# Reading a minibinder's interface with ribosomal protein uL11

The surface covered on large ribosomal subunit protein uL11 combines a stretch of β-strand with a proline-rich loop and the start of a helix. A 63-residue minibinder lies across it with two helices.

The target's sequence: MTSIVEALVPGGKANPGPPLGPALGPLGVNIKEVVEKINEKTRDYNGMQVPVKVIVDDKKNVEIEVGTPPTASLVMKELGIQKGSGNAGSEVVGNLTISQVAKVARMKKEDVLSYDLKAAMKEVMGSCVPMGVNVEGMKAKDCQKALDEGKFDDLLAGEAW

The starting binder: SWARVRQAADQLIAAIRYLRGLRRQIRRARSRRERRELRQEYRDEKEQARLQHEFNLRLIAAQ

Structure prediction before any mutation:
Amino acid sequence: MTSIVEALVPGGKANPGPPLGPALGPLGVNIKEVVEKINEKTRDYNGMQVPVKVIVDDKKNVEIEVGTPPTASLVMKELGIQKGSGNAGSEVVGNLTISQVAKVARMKKEDVLSYDLKAAMKEVMGSCVPMGVNVEGMKAKDCQKALDEGKFDDLLAGEAW
Amino acid sequence: SWARVRQAADQLIAAIRYLRGLRRQIRRARSRRERRELRQEYRDEKEQARLQHEFNLRLIAAQ
Repeated sequence: MTSIVEALVPGGKANPGPPLGPALGPLGVNIKEVVEKINEKTRDYNGMQVPVKVIVDDKKNVEIEVGTPPTASLVMKELGIQKGSGNAGSEVVGNLTISQVAKVARMKKEDVLSYDLKAAMKEVMGSCVPMGVNVEGMKAKDCQKALDEGKFDDLLAGEAW
Repeated sequence: SWARVRQAADQLIAAIRYLRGLRRQIRRARSRRERRELRQEYRDEKEQARLQHEFNLRLIAAQ
């Protein structure tokens, strides 16, 4: 029987507290060793929340899979902020350029099965809406429409997908 | 799958218990400096728990 613990950890800074300690304790593994392995595998993600999957088999073997950070974490990193807006309808906490949106979309390429850069970029902009993040000086939802209308096609020319 | 729903619930319960423990430590703090540090830890852990729960809900929605 294989147990899977899926958790979001601060890169390089995972600790034995929740959610890892309480989730791993019943599985009988060395929590400190698991946390150390997570921190080794995530040290390049310092400052970002990183999804990890801790896979424990019935022989107590531990495998650690590191995922791509959530879109919101990548947006916050790109803006240099630590959290989004608690009040997205009236508070703007940052602005991304269309090029920065494309950059984030490329970082997520491995996690999505999209064959279209614009589709991936709209997904990124969709995450910006609840965060209170504008794109190109406009509401992210409005920028999604502008992208569909081709307003940024010249800027995206030559962008490989 | 039900495993991700169960995991989300278990992790939220564990976070709530941990935060309650921090609140008890804040009430018993022996100095203003210790209390301030514990309150900062409480805020950080509360934010981490919120992010974790949001992540777990997205995992459930993706299945």

Every structure and binding outcome here is computed rather than measured. Each step edits the parent sequence, meaning the best binder so far.

## Step 1

If I introduce Gln11 to Thr and Gln52 to Trp, does predicted binding go down?

Yes, it drops. In the parent, Gln11 hydrogen-bonds to the backbone of the target's Glu6, Gln52 to that of its Leu8, and both rest against its Pro19. The variant cannot be placed reliably. Losing those bonds may be the cause, though neither edit is tested alone.

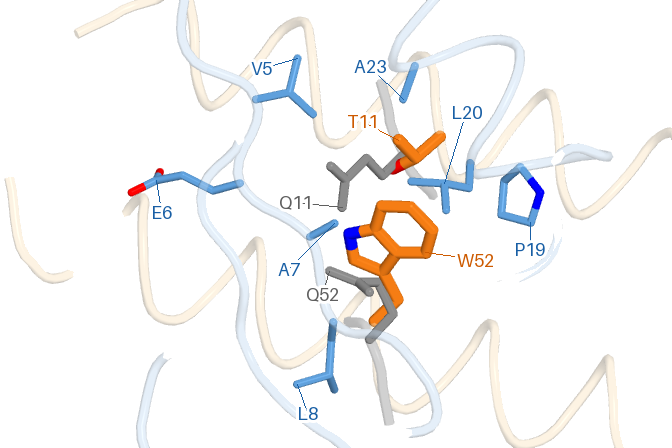
Gln11 to Thr and Gln52 to Trp near the target's Glu6, Leu8 and Pro19, with old side chains gray, new ones orange and target residues blue. Throughout, dashed lines are the polar contacts of just the one model drawn; some don't hold up in repeat predictions, and the text doesn't count them.

## Step 2

True or false: Phe55 to Tyr weakens predicted binding?

False; it barely shifts. Phe55, on the second helix, lies against the target's Ala7, Leu8 and Pro51. Tyrosine keeps Leu8 and Pro51, suggesting that the ring matters and the hydroxyl is tolerated. The parent stays.

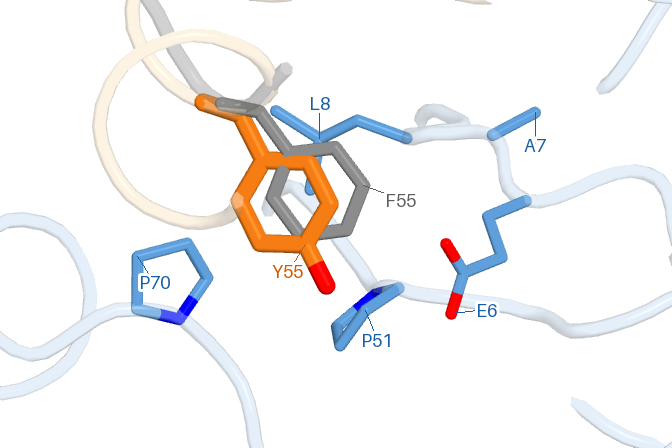
Phe55 to Tyr beside the target's Ala7, Leu8 and Pro51.

## Step 3

Is the Leu59 to Met variant predicted to bind more tightly than the parent sequence?

No; binding is weaker. Leu59, near the binder's C-terminus, leans on the target's Glu6, while the methionine variant has no dependable placement. Leucine's compact, branched shape may fit better than a flexible chain.

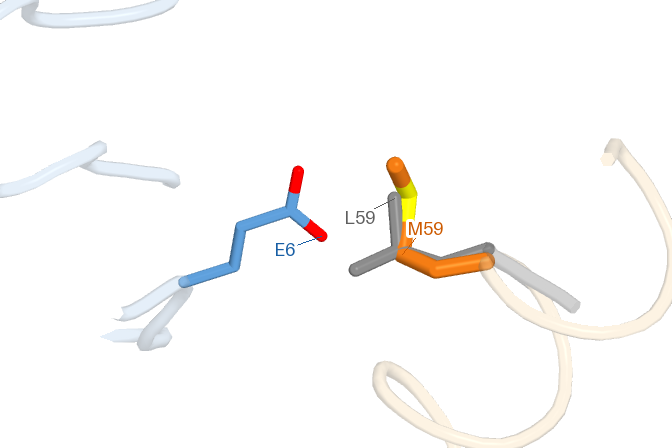
Leu59 to Met beside the target's Glu6.

## Step 4

If I change Tyr18 to Asp, does modelled binding go down?

Yes, steeply. Tyr18, on the first helix, covers the target's Pro18, and with aspartate the complex becomes uncertain. Aromatic rings stack well on proline, so a short, charged side chain probably suits this loop poorly.

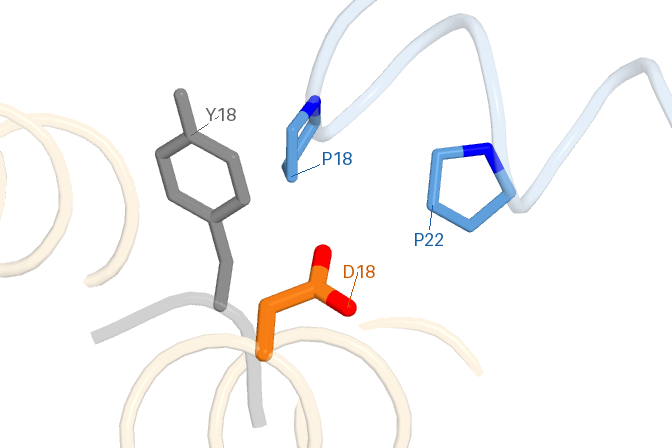
Tyr18 to Asp near the target's Pro18 and Pro22.

## Step 5

True or false: Leu51 to Met with Leu59 to Gln makes a weaker predicted binder?

True, it becomes weaker. The leucines meet the target's Gln49 and Glu6 respectively, and no trustworthy arrangement emerges without them. Replacing Leu59 already hurt in step 3, so Met51 need not be responsible.

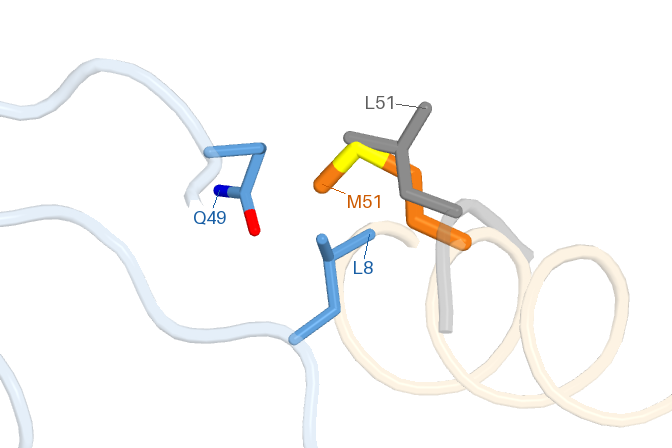
Leu51 to Met beside the target's Leu8 and Gln49.

## Step 6

Is the Phe55 to Arg variant expected to bind more tightly than the parent sequence?

No; binding is far weaker, and the binder's position is unresolved. The target's Ala7, Leu8 and Pro51 form a nonpolar patch that accepts either phenylalanine or tyrosine but probably cannot compensate for burying a charge.

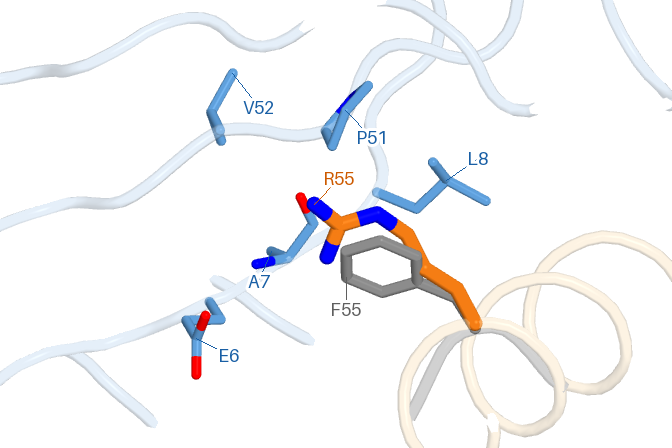
Phe55 to Arg, laid onto the earlier design's pose, near the target's Ala7, Leu8 and Pro51.

## Step 7

If I introduce Gln11 to Met and Glu45 to Ser, does predicted binding go down?

No, it goes up. Met11 gives up the backbone bond to the target's Glu6 but stays against its Pro19, a plausible partner for a nonpolar chain. Glu45 only grazed the target's Asn15, and Ser45 makes no lasting contact. The credit cannot be divided, and both edits enter the parent sequence.

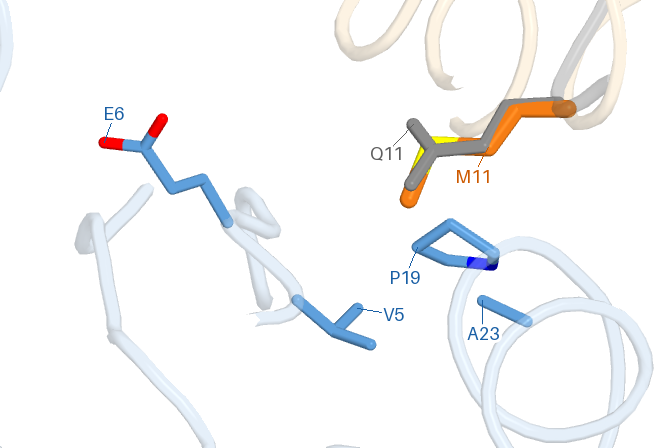
Gln11 to Met among the target's Val5, Glu6, Pro19 and Ala23.

## Step 8

True or false: Tyr18 to Trp weakens modelled binding?

False, it becomes stronger. Tryptophan covers the target's Gly17 as well as Pro18, and the binder's Ala15 now meets that proline too. The broader ring seems to match the loop well, even though the binder's Gln7 loses its backbone bond to the target's Glu6. Trp18 is carried forward.

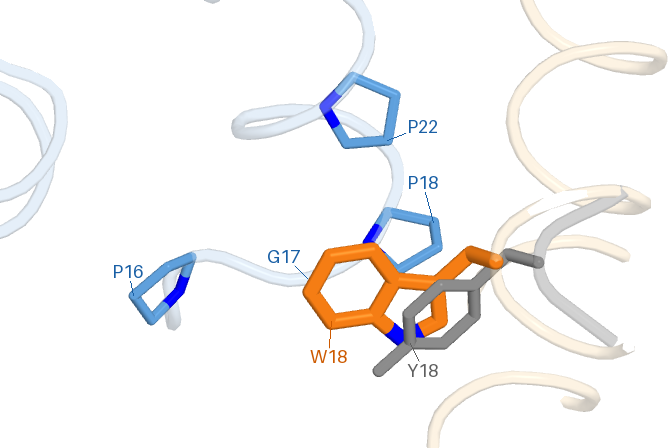
Tyr18 to Trp over the target's Pro16, Gly17 and Pro18.

## Step 9

Is the Trp18 to Pro variant predicted to bind more tightly than the parent sequence?

No; binding is much weaker, with no credible docking arrangement. Proline removes the ring that covers the target's Gly17 and Pro18. Lacking a backbone NH, it may also kink the binder's first helix.

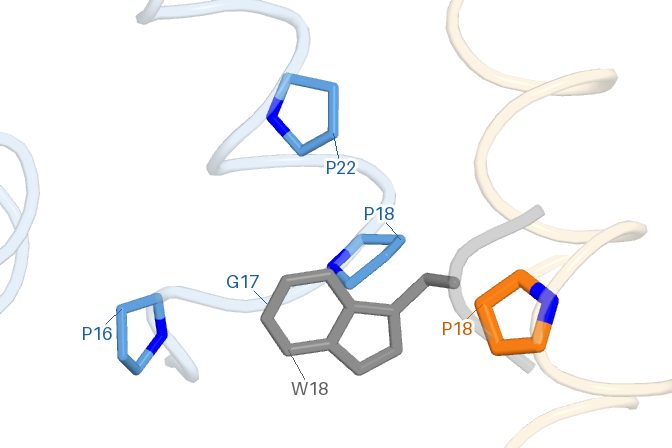
Trp18 to Pro near the target's Gly17 and Pro18.

## Step 10

If I change Gln48 to Trp, does computed binding go down?

Yes, it drops. Gln48, on the second helix, hydrogen-bonds to the target's Leu8 backbone and to its Gln49. Tryptophan touches the target's Leu8, Val9, Pro10 and Gln49 but makes neither bond. The added packing apparently does not repay that loss.

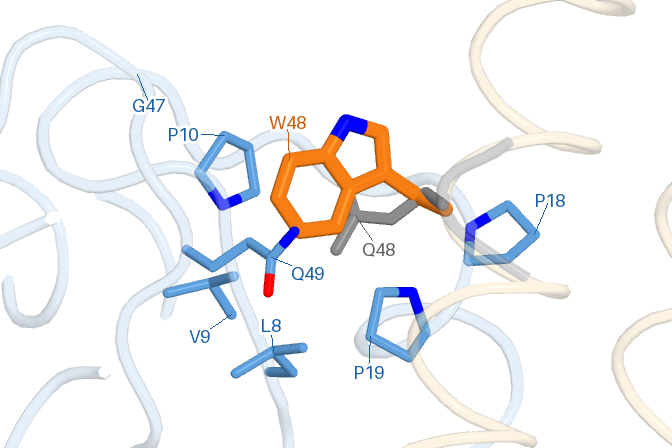
Gln48 to Trp beside the target's Leu8, Val9, Pro10 and Gln49.

## Step 11

True or false: Arg4 to Leu with Ala15 to Arg makes a weaker predicted binder?

True, far weaker. Leu4 cannot keep arginine's salt bridge to the target's Glu6, and the binder's Gln52 also loses its bond to that residue's backbone. Arg15 still touches the target's Pro18 and adds a backbone bond there. The losses around Glu6 may dominate, but the edits are not separated.

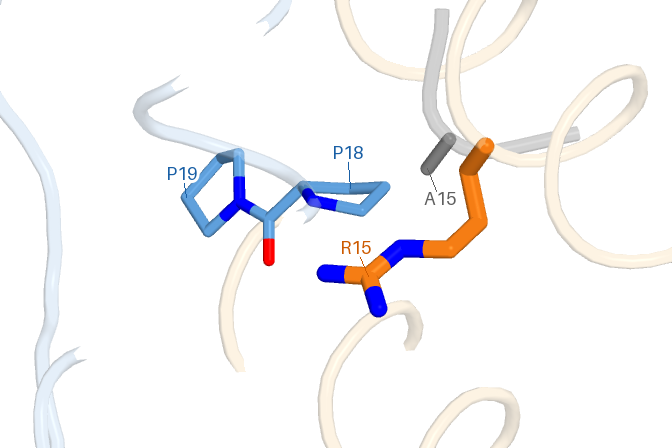
Ala15 to Arg beside the target's Pro18 and Pro19.

## Step 12

With Gln48 to Arg and Asn56 to Ile, is the binder predicted to hold more tightly than the parent sequence?

No, binding is essentially unchanged. Arg48 leaves the target's Leu8 and Gln49 for its Asn15 and the backbone of its Pro18. Ile56 loses asparagine's faint contact with the target's Glu6. The whole binder shifts, with gains and losses that seem to cancel, and the parent stays.

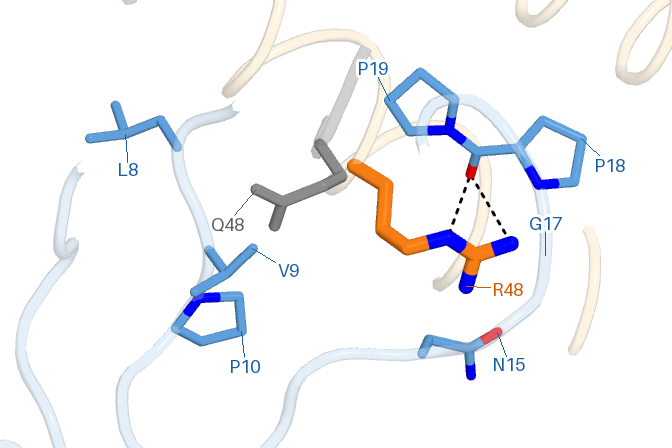
Gln48 to Arg near the target's Leu8, Asn15 and Pro18.

## Step 13

If I introduce Ala14 to Gly and Phe55 to Tyr, does predicted binding go down?

No, it goes up. Gly14 only brushes the target's Pro22, where alanine sat against it. Tyr55 keeps the target's Leu8 and Pro51 but leaves its Glu6. Tyrosine alone made little difference in step 2, which hints at a benefit from glycine, but that was a different parent and the contacts do not explain the gain. Both edits are kept.

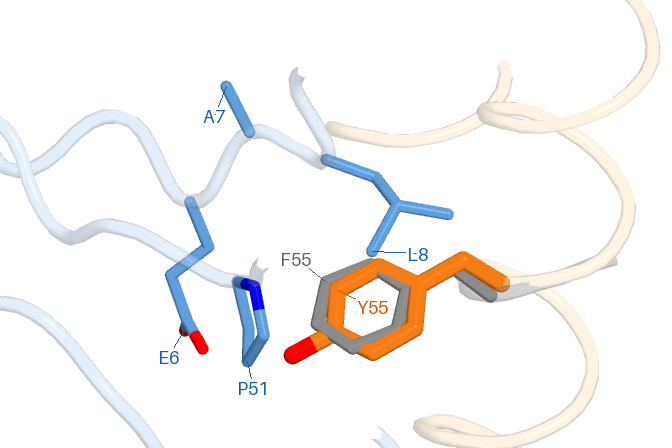
Phe55 to Tyr beside the target's Glu6, Leu8 and Pro51.

## Step 14

True or false: Leu51 to Ile with Asn56 to Tyr weakens modelled binding?

True, and by a wide margin. Ile51 adds the target's Leu8 to the existing contact with its Gln49. Tyr56 presses on the target's Glu6 and bonds to its backbone, where asparagine hardly reached. These richer contacts do not account for the decline, and either edit could be responsible.

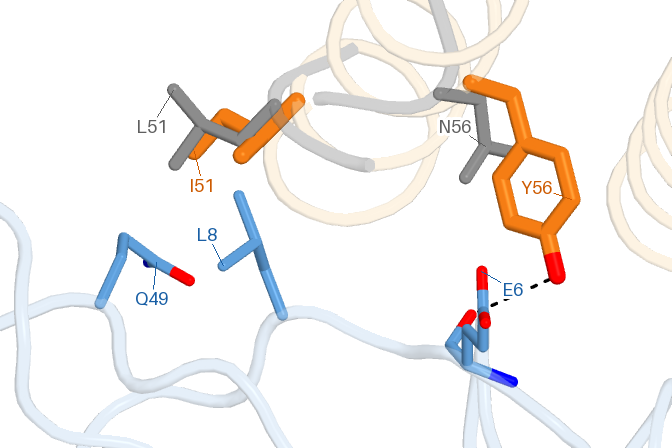
Leu51 to Ile and Asn56 to Tyr near the target's Glu6, Leu8 and Gln49.

## Step 15

Is the Arg4 to Trp variant expected to bind more tightly than the parent sequence?

No; binding is weaker. Arg4, near the binder's N-terminus, pairs with the negative charge of the target's Glu6, whereas tryptophan finds no stable partner. The binder's Tyr55 gains a hydrogen bond to that glutamate, but this appears not to replace the salt bridge.

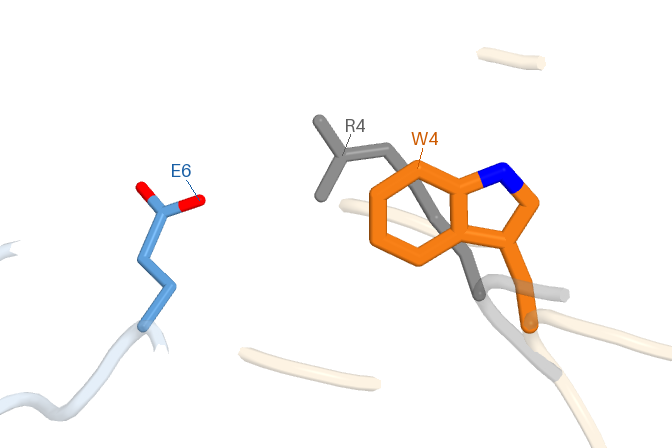
Arg4 to Trp near the target's Glu6.

## Step 16

If I introduce Met11 to Gln and Arg50 to Pro, does computed binding go down?

Yes, sharply. Both residues at position 11 only skim the target's Val5, Glu6, Pro19 and Ala23, and neither at position 50 has a steady hold on the target. Proline may disrupt the second helix, though the return to glutamine could also contribute.

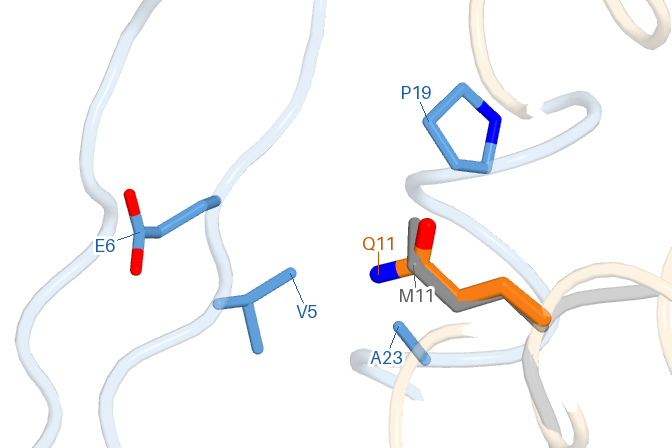
Met11 to Gln among the target's Val5, Glu6, Pro19 and Ala23.

## Step 17

True or false: Gly14 to Asn with Gln48 to Arg makes a weaker predicted binder?

True, much weaker. Asn14 settles against the target's Pro22, and Arg48 again trades the target's Leu8 and Gln49 for its Asn15 and Pro18. The binder's Ala15, Trp18 and Ser45 each lose a contact with the loop. Since Arg48 was tolerated in step 12, crowding by Asn14 is plausible but unproven.

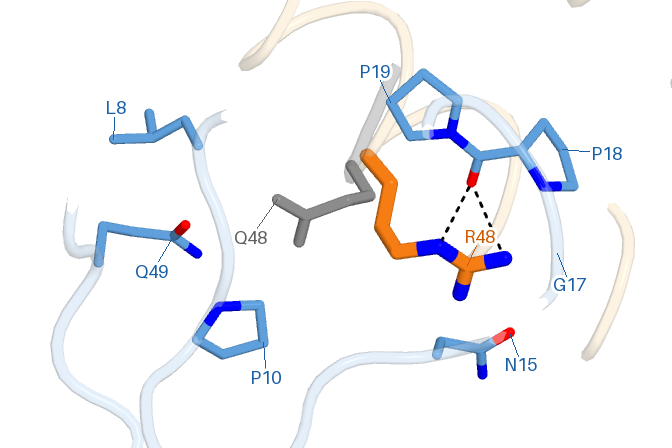
Gln48 to Arg near the target's Leu8, Asn15, Pro18 and Gln49.

## Step 18

With Met11 to Arg and Leu59 to His, is the binder predicted to hold more tightly than the parent sequence?

No; binding is far weaker. Arg11 replaces methionine's light contacts with a bond to the target's Glu6 backbone, while His59 loses leucine's contact with that glutamate. The binder's Gln7 and Gln52 lose backbone bonds to the target's Ile4 and Glu6 respectively. Either edit may have unsettled the grip on the strand.

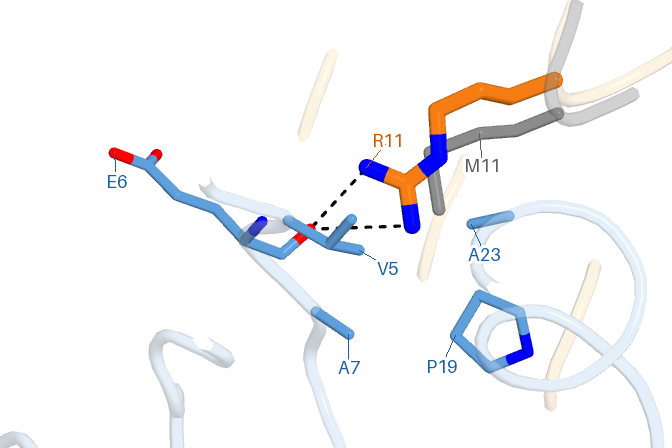
Met11 to Arg near the target's Val5, Glu6, Pro19 and Ala23.

## Step 19

If I change Asn56 to Ser, does predicted binding go down?

No, it goes up. Asn56 scarcely reaches the target's Glu6, and serine has no persistent contact. Elsewhere, the binder's Gln7 bonds to the target's Glu6 backbone, Met11 meets the target's Ala23, and Gln48 meets the target's Pro10. The benefit is probably indirect, perhaps through better seating of the helices. Ser56 is kept.

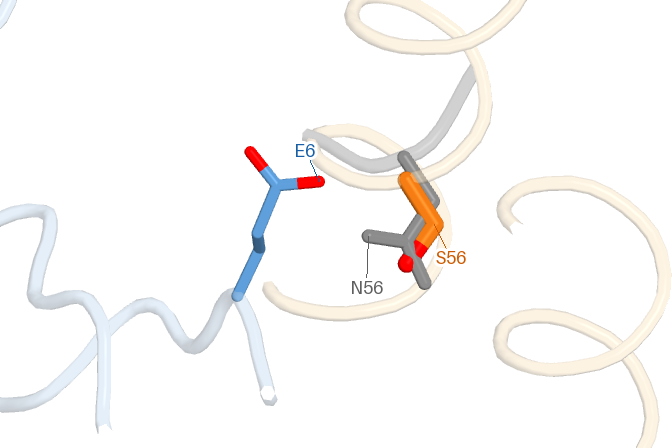
Asn56 to Ser near the target's Glu6.

## What this target wants from a binder

The best design comes from step 19 and carries Met11, Gly14, Trp18, Ser45, Tyr55 and Ser56. It is predicted to bind far better than the starting binder, with a confidently modelled interface.

Its sequence: SWARVRQAADMLIGAIRWLRGLRRQIRRARSRRERRELRQEYRDSKEQARLQHEYSLRLIAAQ

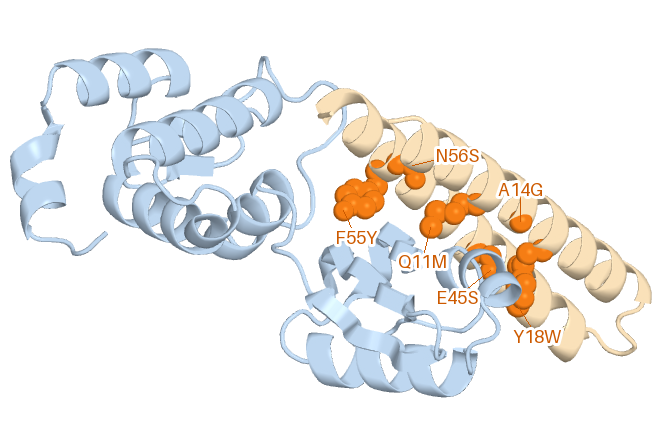
The final complex, with the target pale blue, the binder pale orange and side chains that differ from the start as orange spheres.

The predictions favor aromatic rings at two binder positions: tryptophan at 18, over the target's Pro16, Gly17 and Pro18, and phenylalanine or tyrosine at 55, against its Ala7, Leu8 and Pro51. They also favor keeping Arg4 and Leu59 beside the target's Glu6.

Along the target's strand, the favored design uses Gln7, Gln48 and Gln52 to hydrogen-bond to the backbone. Of these, only Gln48 is edited alone, and Gln7 is never edited. Serine is preferred to asparagine at 56. Met11, Gly14, Ala15, Ser45 and Leu51 belong to the best combination, but their individual contributions remain uncertain.

The predictions disfavor aspartate or proline at 18, arginine at 55, tryptophan at 4 or 48, methionine at 59, and probably proline within the second helix. Extra contacts alone are a poor guide, since several variants gain them and are still predicted to bind more weakly.